The target, a bacterial DNA-binding transcriptional regulator of the ArsR family: MTDPLSAAAEPNRRRLLQLLASGPQSVTELAGQFPVTRSAISQHLLVLAEAGLVAAEKSGRQRFYRVVPDGLRRLQAEIDRFWTAELDLLVADADELHRAGAHPPPGDPDSHDPDSHDPHSQE

The starting design, a 67-residue minibinder: SPRAMNKMMLKSLLGQLKNVKEAVKEEVVSAVEKLSPKDQMKLIMKLAKKMAGIYGEVIRILNKLLQ

A model of the two together, with the target as the first chain:
Amino acid sequence: MTDPLSAAAEPNRRRLLQLLASGPQSVTELAGQFPVTRSAISQHLLVLAEAGLVAAEKSGRQRFYRVVPDGLRRLQAEIDRFWTAELDLLVADADELHRAGAHPPPGDPDSHDPDSHDPHSQE
Amino acid sequence: SPRAMNKMMLKSLLGQLKNVKEAVKEEVVSAVEKLSPKDQMKLIMKLAKKMAGIYGEVIRILNKLLQ
Repeated sequence: MTDPLSAAAEPNRRRLLQLLASGPQSVTELAGQFPVTRSAISQHLLVLAEAGLVAAEKSGRQRFYRVVPDGLRRLQAEIDRFWTAELDLLVADADELHRAGAHPPPGDPDSHDPDSHDPHSQE
Repeated sequence: SPRAMNKMMLKSLLGQLKNVKEAVKEEVVSAVEKLSPKDQMKLIMKLAKKMAGIYGEVIRILNKLLQ
């Protein structure tokens, strides 16, 4: 199965998800909202379907697509894990900057104080 | 004040991450508060830049689609 985040990362596929949020639409209706071929839009929808984010159904001569709520929730969980990890890294960066500020490198070229009660490395 | 403005900016960015646990967001705020205003802004801008990219765009779309 195609990775949902990779499938949703492409701008046209993101726009397709937004359009389908209002309800199912045919490939023809979706393609009419883009400056690309119907075939290109069908390929984007196939990628989203392979990732489990949308599903196709045929009604007469037309193919309709709709969002798959469980697929969207799985994508949500994946991106929440990504952002939690990013925030943990930001905390680590902040802790490192704080520690570096408390112990400035020796020989700071801006230090002139012979007794060295230098202000913090605040700029 | 620069510290108050930086804290407001950070909280605004973190507020877009609606499903990330509040304890994680609070840890970020606490860690950043210890820094000089310049270092605070450095990390806030790093986060803002990443949120302007595709991972931020995807979370904004999902916020609309899923409630």

The site is helical and largely hydrophobic. The binder's fourth helix lies where target L5, A8 and R14 meet target L72, L75 and I79. Its other three helices and their loops gather along the target's stretch from W83 to H98, where leucines mix with the acidic E86, D88 and D93. Every structure and outcome here is a computed view of that interface, not a lab result. Each mutant is built on the running best, initially the starting design, and its substitutions carry forward only if it ranks higher.

The first mutant is L17R/K38N. Binder L17, in a loop, rests on target W83 and L87, while K38 in helix 3 has no steady partner. Given this pair, the model would expect diminished binding. The arginine keeps target W83 but loses L87, probably because a charged side chain suits this greasy patch poorly.

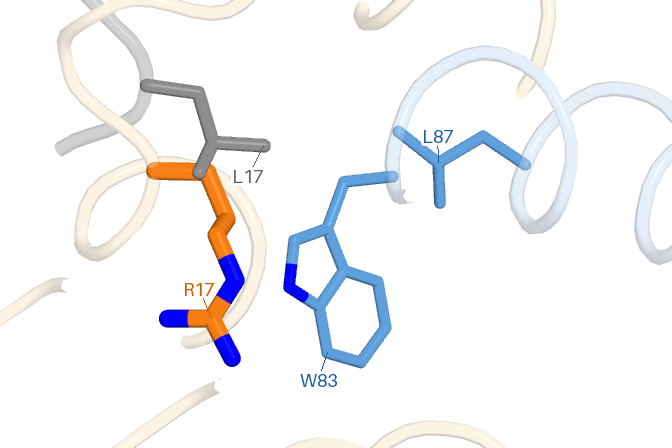
L17R beside target W83 and L87, with the old side chain gray, the new one orange and the target's residues blue. Dashes in these pictures mark polar contacts in a single prediction; the discussion ignores those that don't recur across predictions.

L35Y changes a loop leucine that touches target A94, L97 and H98. In silico, it should lower affinity. The tyrosine hydrogen bonds to the backbone of target A94 but gives up H98, and binder E27 leaves target V91. The ring may be too bulky to sit as leucine does.

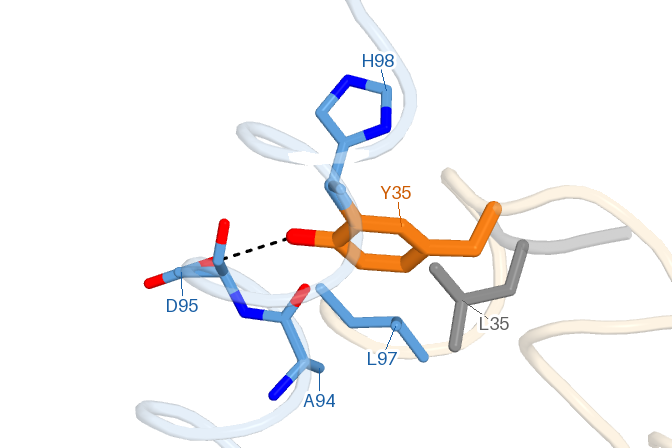
L35Y with target A94, D95, L97 and H98.

In E27R/S36P, the helix 2 glutamate lies against target V91, near the like-charged D88, and the loop serine has no stable contact. This variant is predicted to be about as good a binder as the running best. The arginine forms a salt bridge with target D88 but lets go of V91, perhaps an even trade. The proline only grazes target Q122.

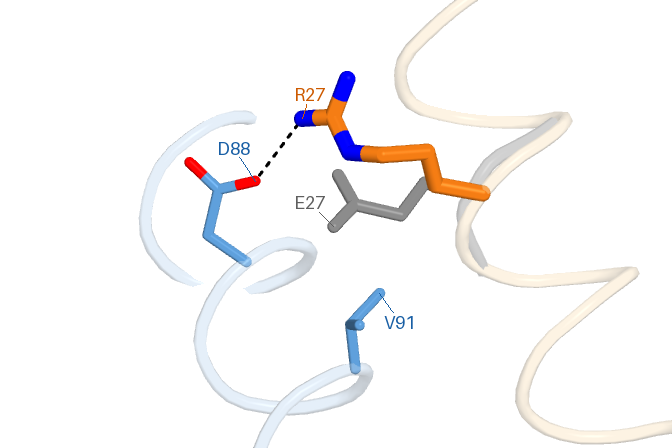
E27R with target D88 and V91.

V28T puts a hydroxyl where a helix 2 valine meets target L87 and V91. The binder bearing it should stick about as well as the running best. Threonine only brushes target L87, L90 and V91, so the contacts don't explain why it costs so little.

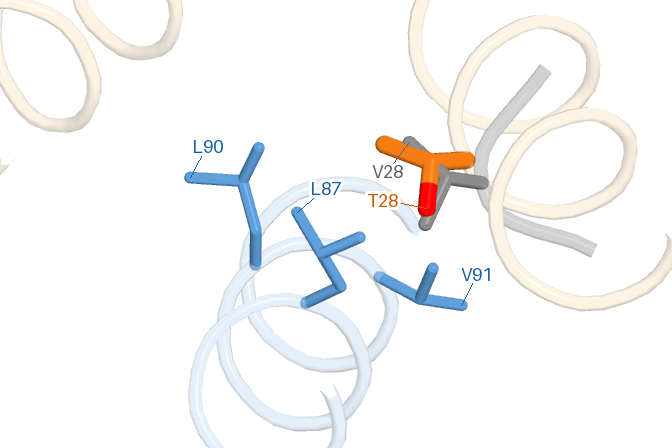
V28T with target L87, L90 and V91.

L17F/L66R replaces two loop leucines, the first on target W83 and L87, the second on target L72, R73 and Q76. The model would expect essentially unaltered binding. Phenylalanine keeps both hydrophobic partners, while arginine retains just a glancing contact with target Q76. Gains elsewhere, including binder Y55 and L62 reaching target I79, may compensate.

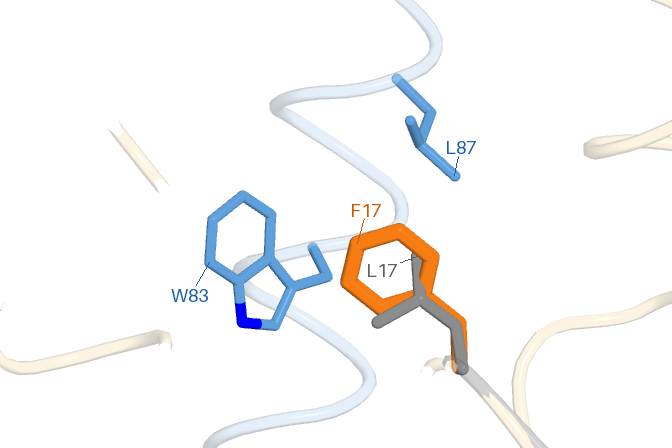
L17F with target W83 and L87.

V58I adds one carbon to a helix 4 valine nestled among target L5, A8 and I79. In silico, it should raise affinity, and it joins the running best. Isoleucine trades target L5 for L75, and binder I54, Y55 and L62 pick up target R14, I79 and L72 respectively. The slightly larger side chain seems to fill the pocket better and settle the helix.

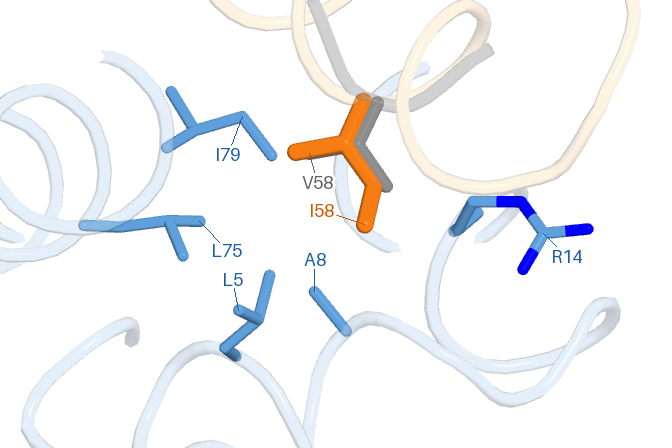
V58I with target L5, A8, R14, L75 and I79.

Next is N19H/I61M. The loop asparagine now hydrogen bonds to target Q76, and the helix 4 isoleucine leans on target R14 and Q18. The variant is a better predicted binder than the running best, so both substitutions stay. Methionine adds target L17, while histidine touches target Q76 without the hydrogen bond, and binder E57 loses its salt bridge to target R14. Methionine's flexible reach could explain the gain, but neither substitution is tested alone.

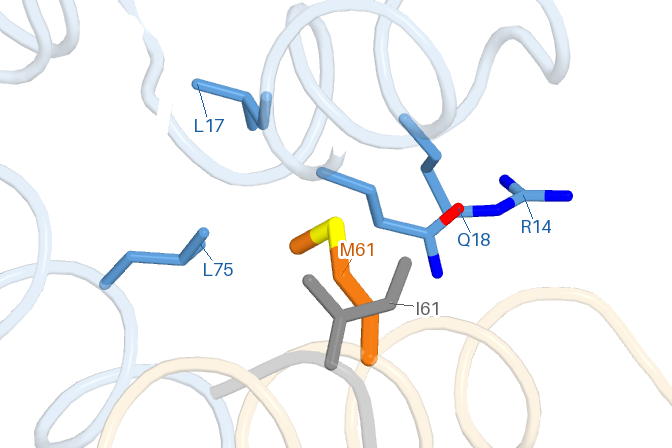
I61M with target R14, L17, Q18 and L75.

A31L enlarges a helix 2 alanine facing target V91. The binder bearing it is expected to hold on about as well as the running best. Leucine finds no new partner, and binder V28 loses target V91, so the added bulk appears merely to rearrange the packing.

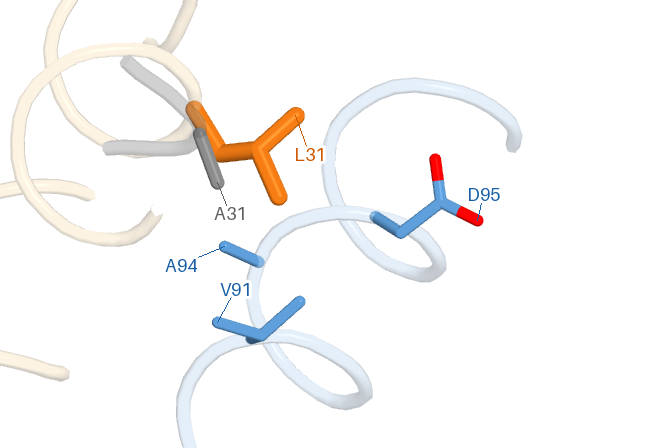
A31L with target V91, A94 and D95.

Y55W/I58W puts two tryptophans in helix 4. The tyrosine contacts target L5, I79, F82 and W83, and the isoleucine contacts target A8, L75 and I79. Given both changes, the model would expect sharply diminished binding. Binder W55 keeps the tyrosine's partners, but W58 loses target L75 and spreads over L5, A9 and R14. An overfilled pocket is plausible, though either ring could be responsible.

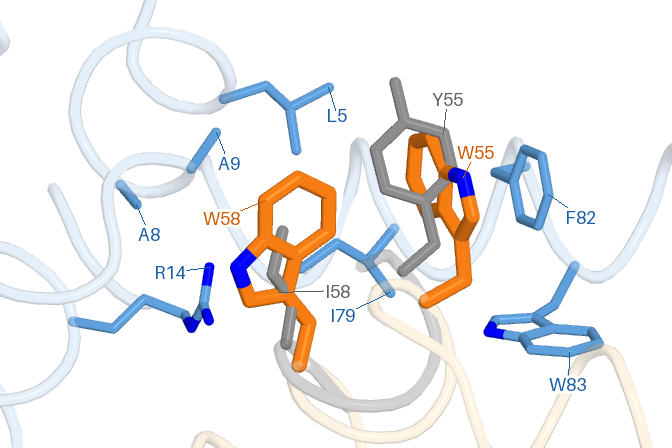
I58W and Y55W with target L5, A8, A9, R14, I79, F82 and W83.

L35V/K42M shortens the loop leucine on target A94, L97 and H98 and replaces a helix 3 lysine that skims target L97. In silico, affinity should hardly change. Valine drops target A94, methionine settles against target L97, and binder K34 gains a backbone hydrogen bond to target H98. These small shifts may cancel.

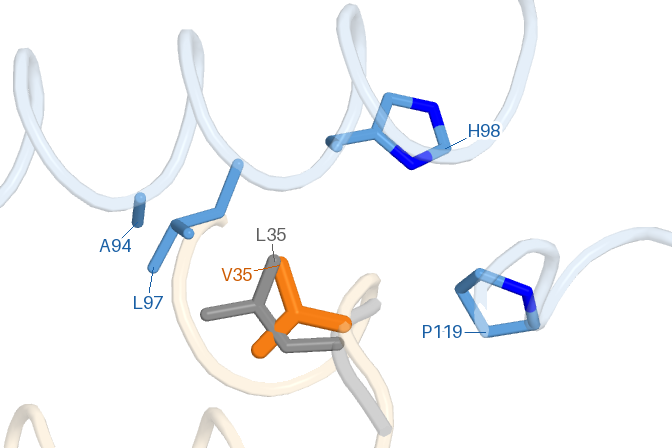
L35V with target A94, L97, H98 and P119.

In L47Y/E57L, the helix 3 leucine sits on target L87 and L90, and the helix 4 glutamate scarcely reaches target R14. This variant is modelled as a worse binder than the running best. Tyrosine adds target W83 as binder I59 loses it, and the new leucine remains at the fringe of target R14. The ring may crowd its neighbours, or removing a negative charge near that arginine may hurt.

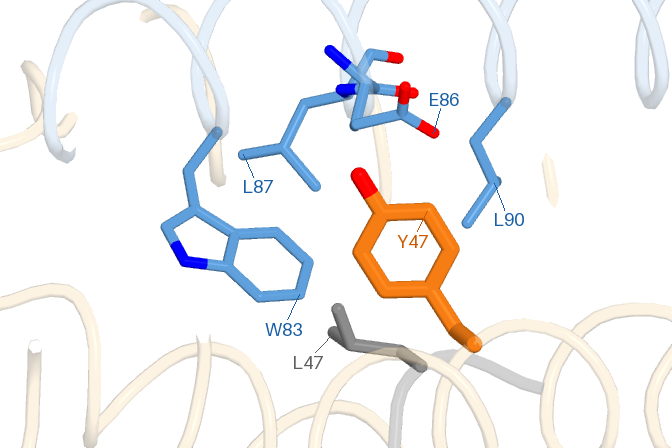
L47Y with target W83, E86, L87 and L90.

D39M/K50N removes two charges from helix 3. The aspartate touches target L97, while the lysine lies along target W83 and forms a salt bridge with E86. The binder bearing both should stick about as well as the running best. Contacts with target L97 and W83 survive and the salt bridge goes, suggesting that it contributes little, as is common for ion pairs exposed to water.

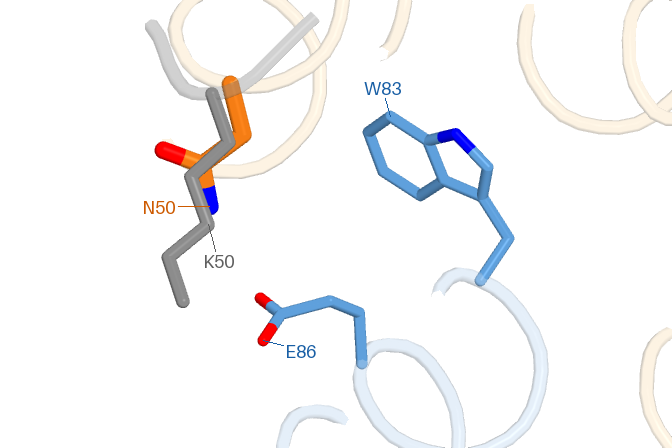
K50N with target W83 and E86.

V24F/D39F replaces the helix 2 valine on target T84 and L87, along with that same aspartate on target L97. The model would expect much the same binding. Both rings keep those partners and binder F24 adds target D88, while binder E27 moves off target D88 and V91. There seems to be room for bulk here, but little reward.

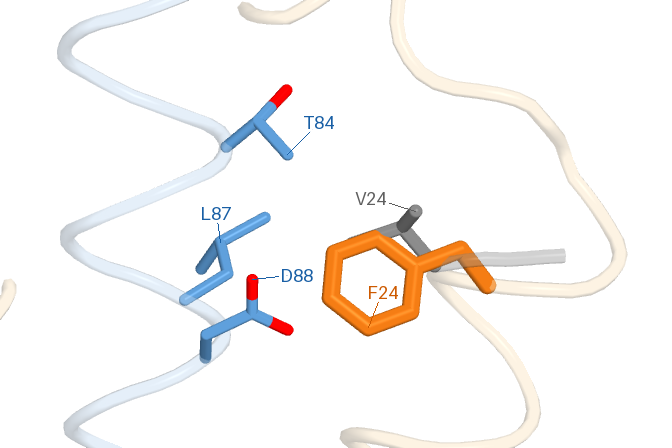
V24F with target T84, L87 and D88.

K25W swaps a helix 2 lysine that only grazes target L87. In silico, it should not appreciably alter affinity. The tryptophan makes no lasting contact with the target, so its large hydrophobic surface presumably goes unused.

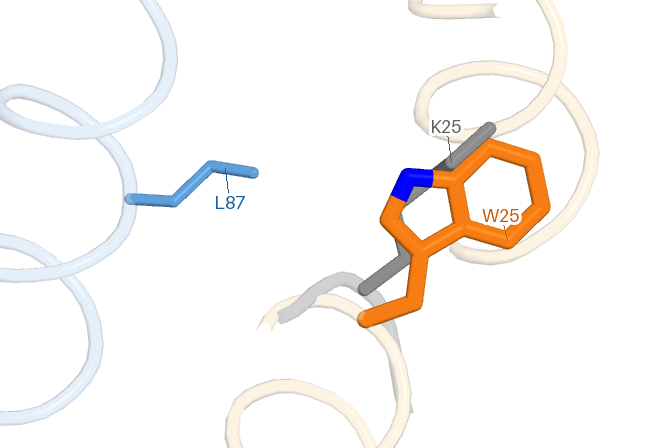
K25W with target L87.

L35F/L62F changes the loop leucine on target A94, L97 and H98 and the helix 4 leucine on target L75 and Q76. The variant is a worse predicted binder than the running best. Both rings keep those contacts and binder F62 adds target L72, but binder H19, V24 and D39 each lose a partner. The rings may nudge the binder out of register, which would fit the L35Y result, though this pair cannot separate the two positions.

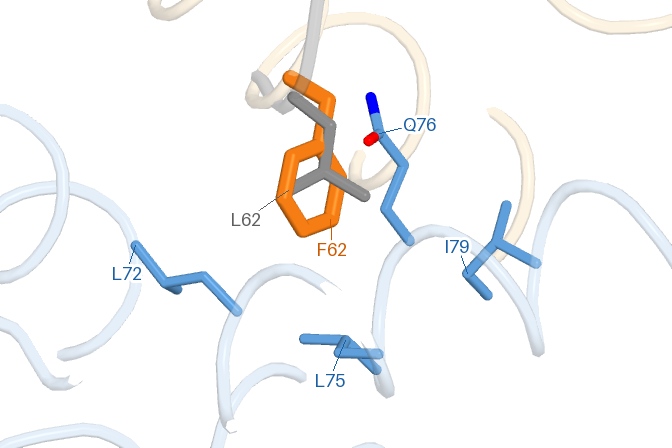
L62F with target L72, L75, Q76 and I79.

A31I/E57Y returns to the alanine facing target V91 and the glutamate at the edge of target R14. The binder bearing them is expected to stick far worse than the running best. Yet isoleucine adds target A94 and D95, and tyrosine lies on target R14 and hydrogen bonds to Q18. Elsewhere, binder I58 loses target A8 and binder L47 loses target L90. The new contacts may come at the expense of central packing, but they don't clearly account for so large a drop.

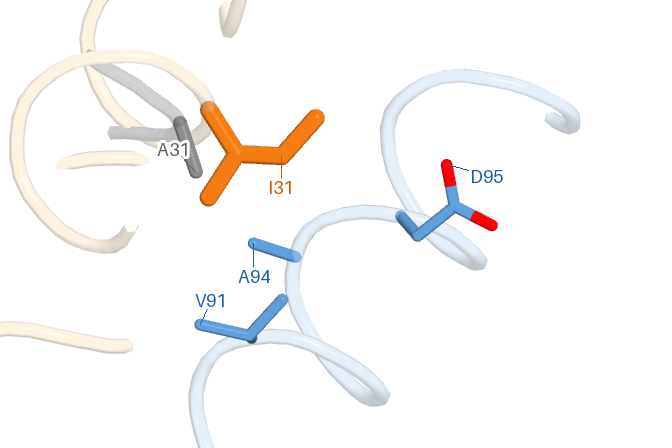
A31I with target V91, A94 and D95.

I54P/L66F alters both ends of helix 4: an isoleucine on target A9 and, in the loop just past the helix, a leucine on target L72 and Q76. Given this pair, the model would expect improved binding, and both carry forward. Proline keeps target A9 and phenylalanine keeps only target L72, so the contacts offer no clear reason. Proline often suits a helix's first turn, and a ring may cover that target leucine better, but the credit can't be divided.

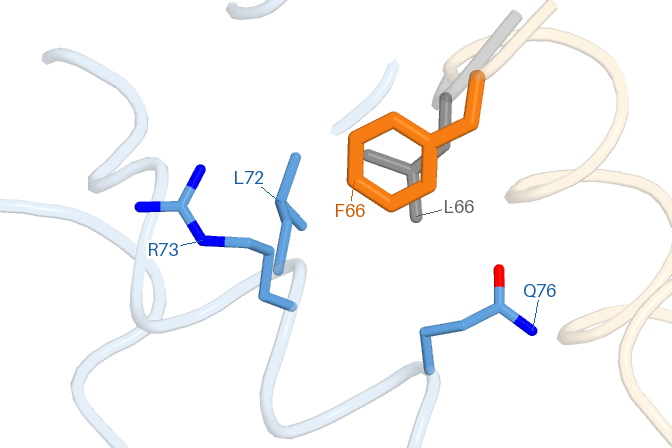
L66F with target L72, R73 and Q76.

I58N/F66H brings polar side chains to the isoleucine among target A8, L75 and I79 and the phenylalanine on target L72. In silico, it should lower affinity greatly. Asparagine loses target L75, histidine exchanges target L72 for a hydrogen bond to Q76, and binder Y55 comes off target I79. Burying an amide in a hydrophobic pocket is a likely cost, and the histidine may add to it.

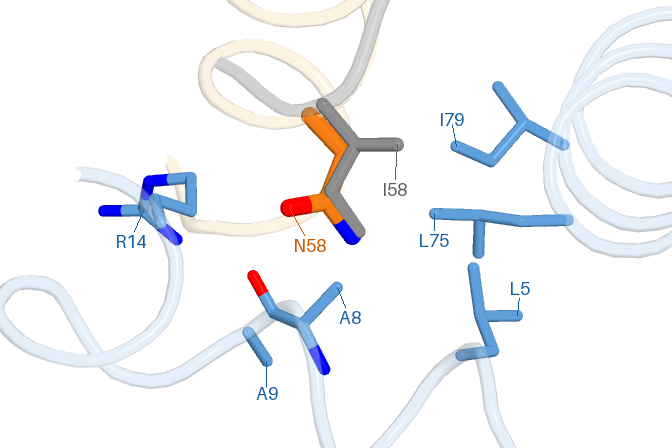
I58N with target L5, A8, A9, R14, L75 and I79.

In L14W/K46Y, the helix 1 leucine touches target L87 and the helix 3 lysine forms a salt bridge with target D93. The variant is predicted to be about as good a binder as the running best. Tryptophan keeps target L87, though binder L17 loses it, and tyrosine merely brushes target E86. This salt bridge also looks dispensable.

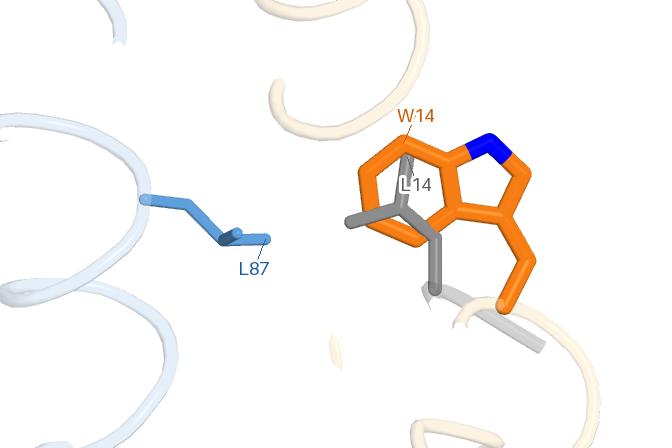
L14W with target L87.

The best design overall carries N19H/I54P/V58I/I61M/L66F and is predicted to bind far better than the start, with a confidently modelled interface.

Its sequence: SPRAMNKMMLKSLLGQLKHVKEAVKEEVVSAVEKLSPKDQMKLIMKLAKKMAGPYGEIIRMLNKLFQ

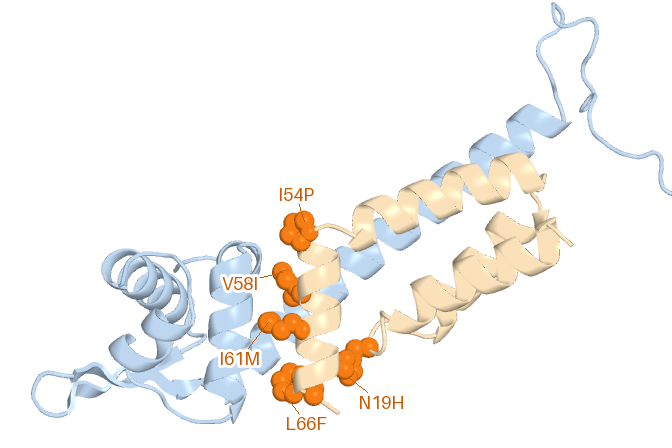
The whole final complex, with the target pale blue, the binder pale orange and side chains that differ from the start as orange spheres.

The predictions favor a closely fitted hydrophobic face on binder helix 4. The clearest case is binder position 58, where isoleucine against target A8, L75 and I79 outranks valine, and mutants containing tryptophan or asparagine fare far worse. Around it, the favored design has Y55 on target I79, F82 and W83, and L62 on target L75 and Q76. Two further gains are supported only as pairs: M61 reaching target L17 together with H19 at target Q76, and P54 at target A9 together with F66 on target L72.

Along the target's W83 to H98 stretch, the predictions favor a hydrophobic residue at binder position 17, an aliphatic one at 35 and keeping leucine at 47. Binder L43 and M51 also line this face but are never varied. Salt bridges to target E86, D88 and D93 appear to matter little, and extra bulk at binder positions 14, 24, 25 and 39 brings no evident gain. Binder E57 is prudent to keep, since both paired mutants that replace it rank lower. The things to avoid are a ring at binder position 35 and, on the evidence of paired substitutions, a charge at 17 and a polar or oversized side chain at 58.